User: The target is the flavodoxin-like domain of Saccharomyces cerevisiae NADPH-cytochrome P450 reductase.

Target sequence: YLVLYASQTGTAEDYAKKFSKELVAKFNLNVMCADVENYDFESLNDVPVIVSIFISTYGEGDFPDGAVNFEDFICNAEAGALSNLRYNMFGLGNSTYEFFNGAAKKAEKHLSAAGAIRLGKLGEADDGAGTTDEDYMAWKDSIL

Starting minibinder: SRVRRIVGEAKEAFLAQLRHDILYEGPDEGNVRMGLFLFRVMAARLLREAGVPETPENLAEMDRALEEGRPEVEAAIRRALARSRARQ

All structures and outcomes here are a model's predictions, not laboratory measurements.

The first trial gives the binder aspartate in place of Pro27 and Asn31, both hydrogen-bonded to target Asn30, and isoleucine in place of Val41, which grazes target Asp46. What happens?

Reply: The set is predicted to be very harmful. The binder has no reliable placement, so contacts cannot single out a cause.

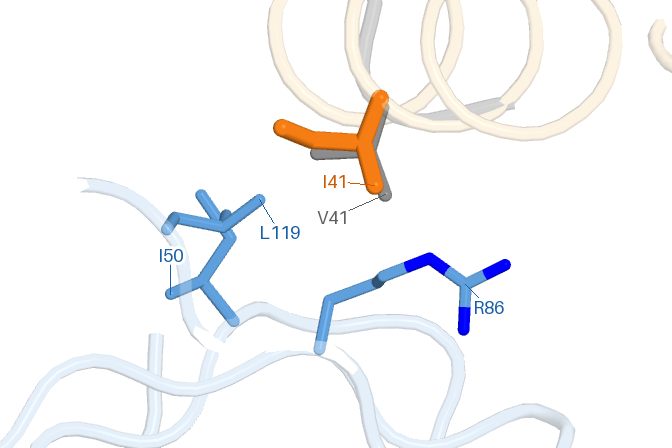
Isoleucine (orange) in place of Val41 (gray), with target Ile50, Arg86 and Leu119 (blue), the old binder overlaid on the new pose. Here and below, any dashes link polar atoms that lie close in one sampled model; some don't hold up in repeat predictions, and the text doesn't count them.

User: What about aspartate in place of Pro27, with phenylalanine in place of Leu46, which has no steady target contact?

Reply: This is predicted to be harmless but no better, so the start remains the running best. Asp27 adds a hydrogen bond to target Asn30, while Phe46 makes no lasting contact.

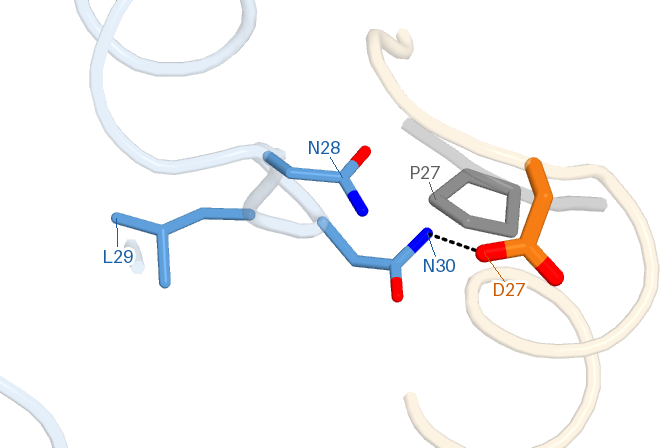
Aspartate in place of Pro27, with target Asn28, Leu29 and Asn30.

User: And methionine in place of Gln17, which lies against target Tyr39 and hydrogen-bonds to the Asp40 backbone?

Reply: That mutation is predicted to be harmful. Met17 still meets target Tyr39, but the hydrogen bond disappears, perhaps outweighing contacts gained elsewhere.

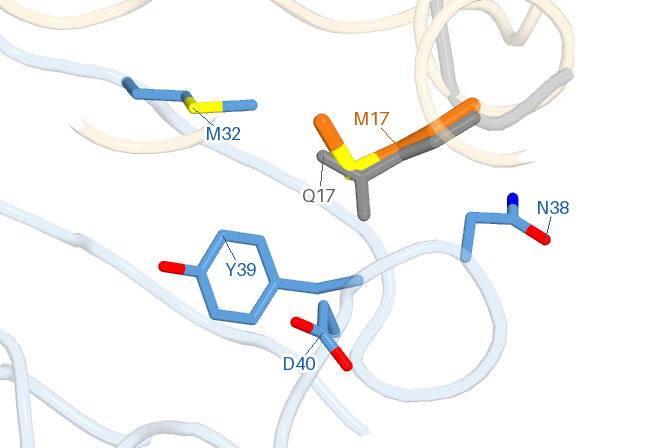
Methionine in place of Gln17, with target Tyr39 and Asp40.

User: Next is leucine in place of Glu25, which touches target Ser20, Lys21 and Val24, and phenylalanine in place of Met34, which touches target Asn30 and Met32.

Reply: Together they are predicted to be harmful. Leu25 keeps the same partners, and Phe34 trades target Asn30 for Tyr1 and Val49. These contacts offer no clear explanation.

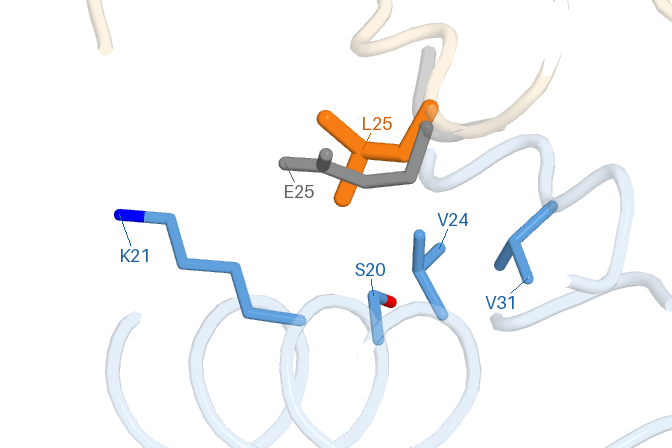
Leucine in place of Glu25, with target Ser20, Lys21 and Val24.

User: How does aspartate in place of Asn31, a partner of target Asn30, fare alone?

Reply: It is predicted to be very harmful, although that contact survives. Binder Glu25 slips off target Lys21, and the added charge may be unwelcome here, but the size of the penalty is unexplained.

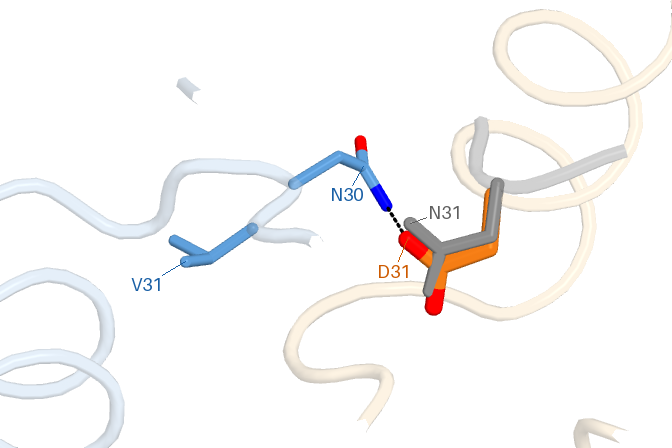
Aspartate in place of Asn31, with target Asn30 and Val31.

User: Consider asparagine in place of Pro27, arginine in place of Val41, isoleucine in place of Arg45 and lysine in place of Arg48. The original arginines form salt bridges with target Asp40, Glu42 and Asp46.

Reply: The combination is predicted to be severely harmful, leaving no dependable pose. Removing Arg45's charge from that acidic patch is a plausible cause, though it is not isolated.

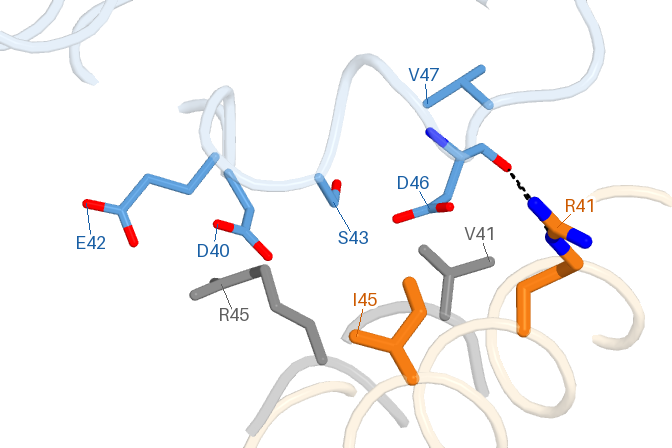
Isoleucine in place of Arg45 and arginine in place of Val41, with target Asp40, Glu42 and Asp46.

User: Suppose aspartate goes in place of His20, Leu23 and Pro27, and isoleucine in place of the noncontacting Val3. His20 touches target Asn38, and Leu23 touches target Lys17 and Cys33.

Reply: This trial is predicted to be harmless, with no net gain. Asp23 forms a salt bridge with target Lys17, possibly offset by losses such as binder Gln17's contact with target Tyr39.

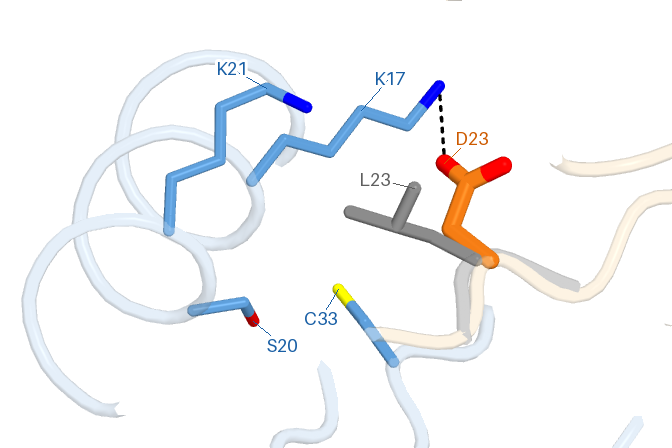
Aspartate in place of Leu23, with target Lys17 and Cys33.

User: What of methionine in place of Gln17, phenylalanine in place of Met34, and arginine in place of Met42, which rests against target Asp40?

Reply: These are predicted to be helpful, and the design becomes the running best. Arg42 forms a salt bridge with target Asp40, Phe34 meets target Val49, and Met17 stays on target Tyr39. The charge pair is a likely contributor, since the other mutations fared poorly earlier, but no trial tests it alone.

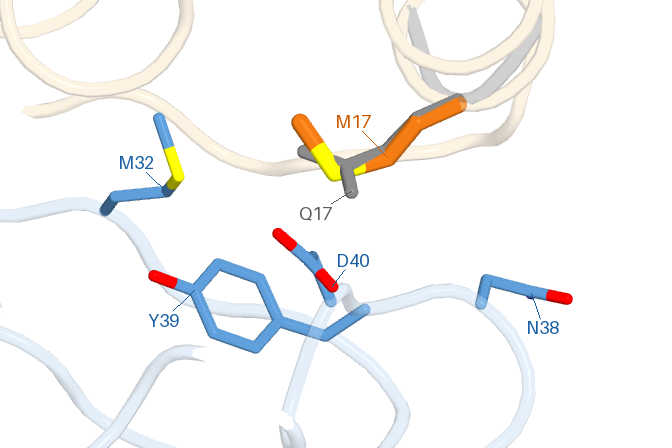
Methionine in place of Gln17, with target Asn38, Tyr39 and Asp40.

User: On that design, what does aspartate do in place of Pro27, whose backbone bonds to target Asn30?

Reply: It is predicted to be slightly helpful and is kept. Asp27 retains the backbone bond and adds a side-chain hydrogen bond that proline cannot make. The benefit seems small enough to have been masked in earlier combinations.

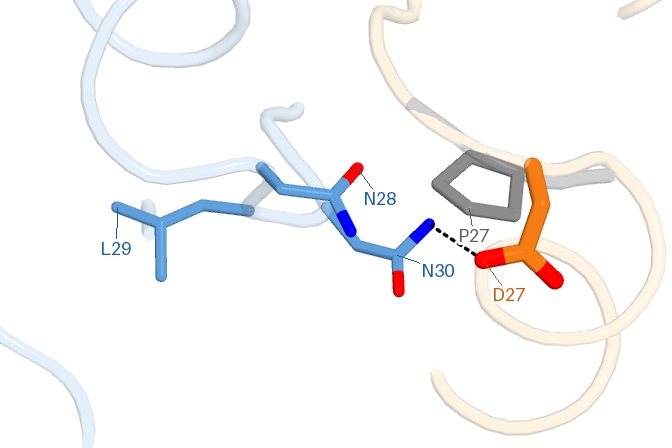
Aspartate in place of Pro27, with target Asn28, Leu29 and Asn30.

User: Now take aspartate in place of Leu23, against target Lys17 and Cys33, and isoleucine in place of Leu81, outside the interface.

Reply: Predicted to be slightly helpful, both carry forward. Asp23 keeps the backbone pairing with target Cys33 and gains a salt bridge to target Lys17. That probably matters more than Ile81, which has no steady contact, though their effects are not separated.

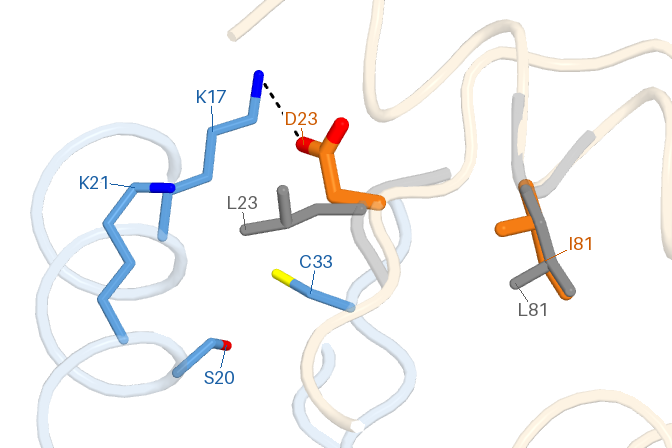
Aspartate in place of Leu23 and isoleucine in place of Leu81, with target Lys17 and Cys33.

User: How about arginine in place of Met17, alanine in place of His20, glutamine in place of Ile22 and leucine in place of the noncontacting Ala65? The first three cover target Tyr39, Asn38, Met32 and Ala34.

Reply: This group is predicted to be very harmful. Binder Gln22 and Phe34 both lose target Met32, suggesting poorer hydrophobic packing, although any of the mutations could contribute.

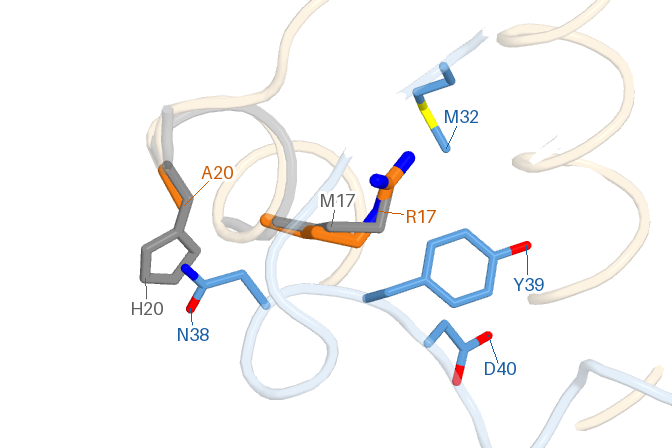
Arginine in place of Met17 and alanine in place of His20, with target Asn38 and Tyr39.

User: And tryptophan in place of the terminal Gln88, which brushes target Lys21?

Reply: It is predicted to be harmful. Trp88 makes similarly faint contact, so the interface does not show why.

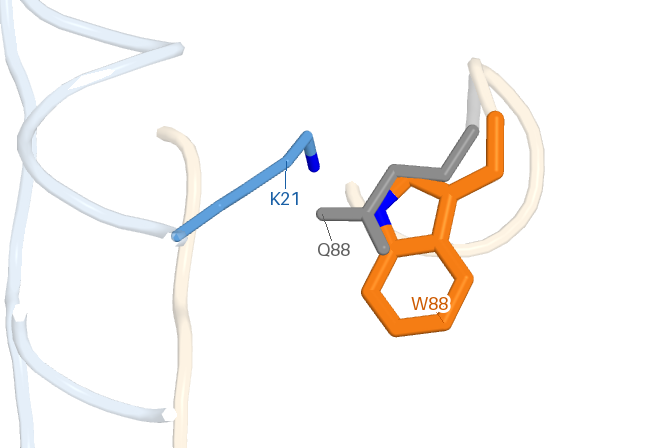
Tryptophan in place of Gln88, with target Lys21.

User: What about isoleucine in place of Tyr24, a strand residue lying on target Met32?

Reply: The swap is predicted to be harmless, but brings no gain and is dropped. Ile24 still covers target Met32, so an aromatic ring appears unnecessary.

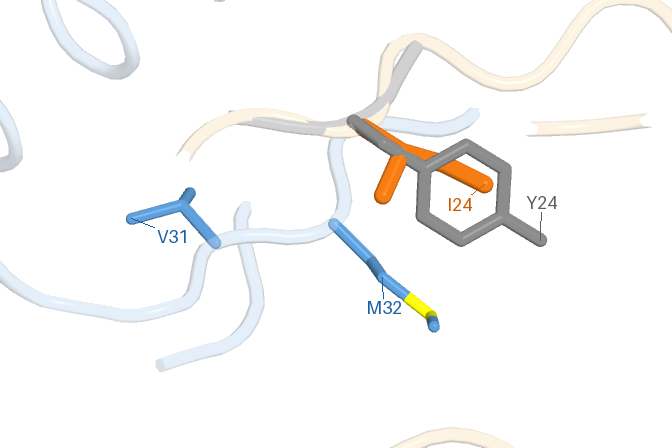
Isoleucine in place of Tyr24, with target Val31 and Met32.

User: Next come tryptophan in place of Asp21, glycine in place of Tyr24, tyrosine in place of Phe37 and lysine in place of Val41. The originals meet target Tyr5 (faintly), Met32, Pro48 and Asp46, respectively.

Reply: They are predicted to be very harmful, with no trustworthy placement. Glycine may loosen the binder's strand and uncover target Met32, but blame cannot be assigned.

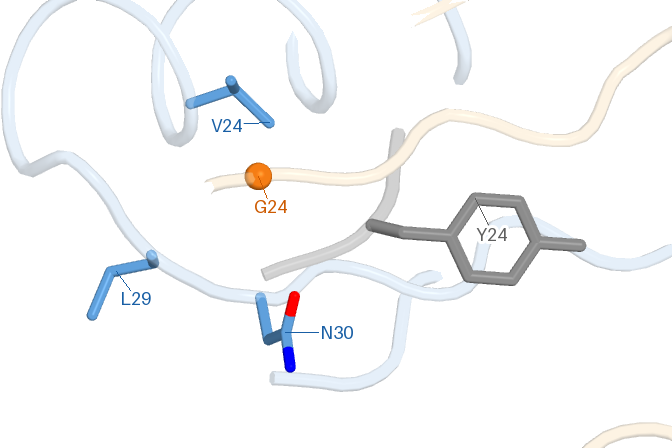
Glycine in place of Tyr24, with target Val24, Leu29 and Asn30, the old binder overlaid on the new pose.

User: Consider tyrosine in place of Asp21, methionine in place of Asp23, tryptophan in place of Val41 and lysine in place of Arg42. Asp23 and Arg42 pair with target Lys17 and Asp40.

Reply: The result is predicted to be strongly harmful. Lys42 keeps the salt bridge, but the binder shifts, and its Ile22 takes over the backbone pairing with target Cys33. The bulkier residues may push the strand out of register.

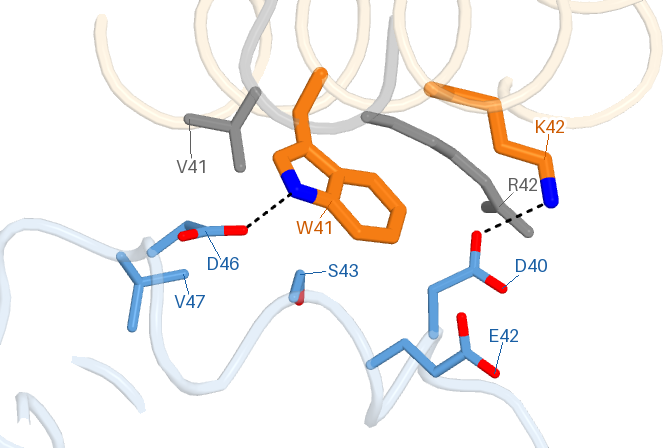
Tryptophan in place of Val41 and lysine in place of Arg42, with target Asp40 and Asp46.

User: What of isoleucine in place of Tyr24, leucine in place of Glu25, aspartate in place of Asn31 and methionine in place of Phe37? Their target partners include Met32, Lys21, Asn30 and Pro48, respectively.

Reply: The set is predicted to be slightly helpful and becomes the running best. Those partners remain, though Leu25 gives up a salt bridge. Binder Met17, His20 and Phe34 gain interactions with target Asp40, Asn38 and Tyr1. Asp31 was very harmful alone in the starting design, so its effect apparently depends on its surroundings.

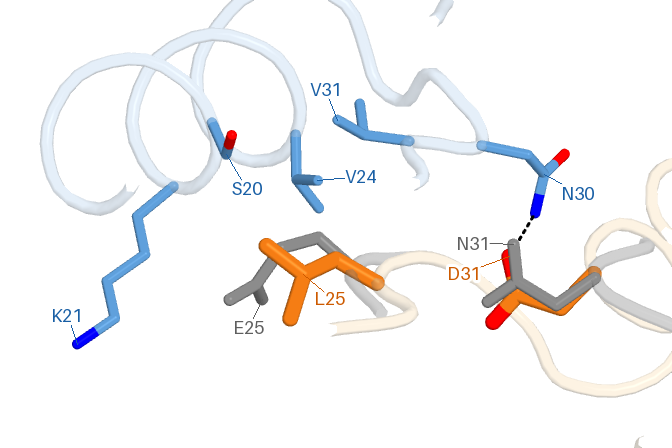
Leucine in place of Glu25 and aspartate in place of Asn31, with target Lys21, Val24 and Asn30.

User: And asparagine in place of Ile22, on target Met32 and Ala34, with glutamate in place of Leu25, on target Ser20, Lys21 and Val24?

Reply: That pair is predicted to be harmful. The new side chains retain only target Ala34 and Lys21, so reduced nonpolar packing is a likely reason.

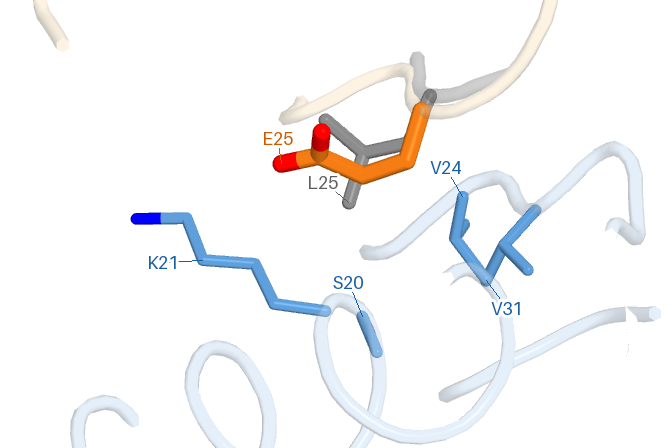
Glutamate in place of Leu25, with target Ser20, Lys21 and Val24.

User: Take threonine in place of Gly26, phenylalanine in place of Asp31, valine in place of Leu38 and tyrosine in place of Arg42. Gly26 skims target Leu29, and the others contact target Asn30, Met32 and Asp40.

Reply: Together they are predicted to be very harmful, and the pose becomes uncertain. Losing a salt bridge, a hydrogen bond or glycine's flexibility could each matter.

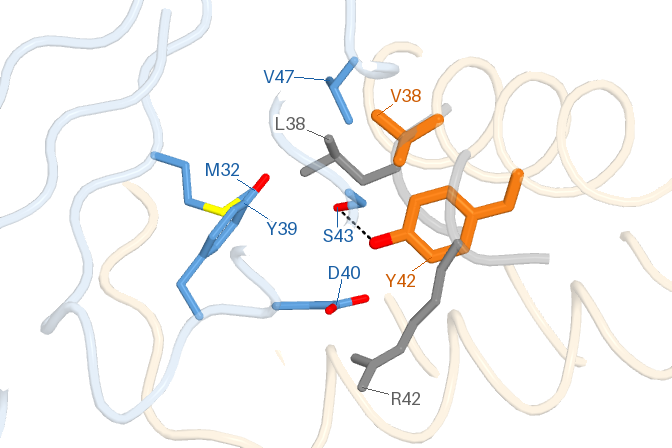
Tyrosine in place of Arg42 and valine in place of Leu38, with target Met32 and Asp40.

User: Which design is best overall, and what does this target want?

Reply: The design from the sixteenth trial, predicted to be far better than the start, with a confidently modelled interface: SRVRRIVGEAKEAFLAMLRHDIDILGDDEGDVRFGLMLFRVRAARLLREAGVPETPENLAEMDRALEEGRPEVEAAIRRAIARSRARQ

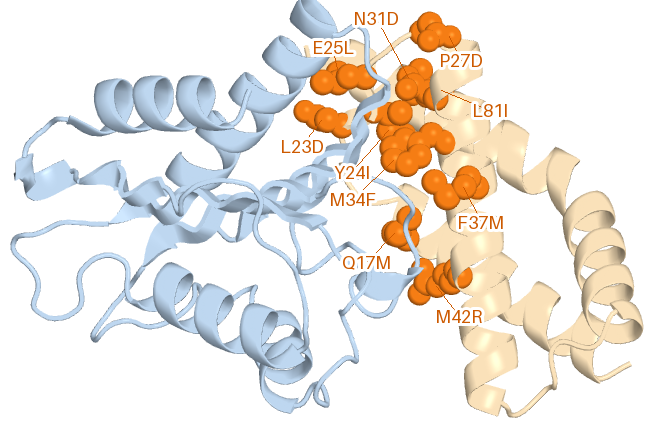
The final complex, target pale blue and binder pale orange, with side chains that differ from the start as orange spheres.

The predictions favor a binder strand whose positions 23 and 25 pair, backbone to backbone, with target Cys33 and Val31. They favor nonpolar side chains at binder positions 22, 24, 34 and 38 around target Met32, and at 37 against target Pro48.

Polar contacts surround this core. Binder arginines 42, 45 and 48 complement target Asp40, Glu42 and Asp46, while binder Asp27 and position 31 hydrogen-bond to target Asn30. Binder Asp23 suits target Lys17, although their salt bridge is absent from the final model.

The predictions disfavor combinations that make binder position 22 polar, put glycine in the strand, crowd position 41 or remove positive charge facing the acidic patch. Mutations at binder positions 17, 25, 31 and 34 appear in both gains and losses, so they are best judged alongside their neighbors.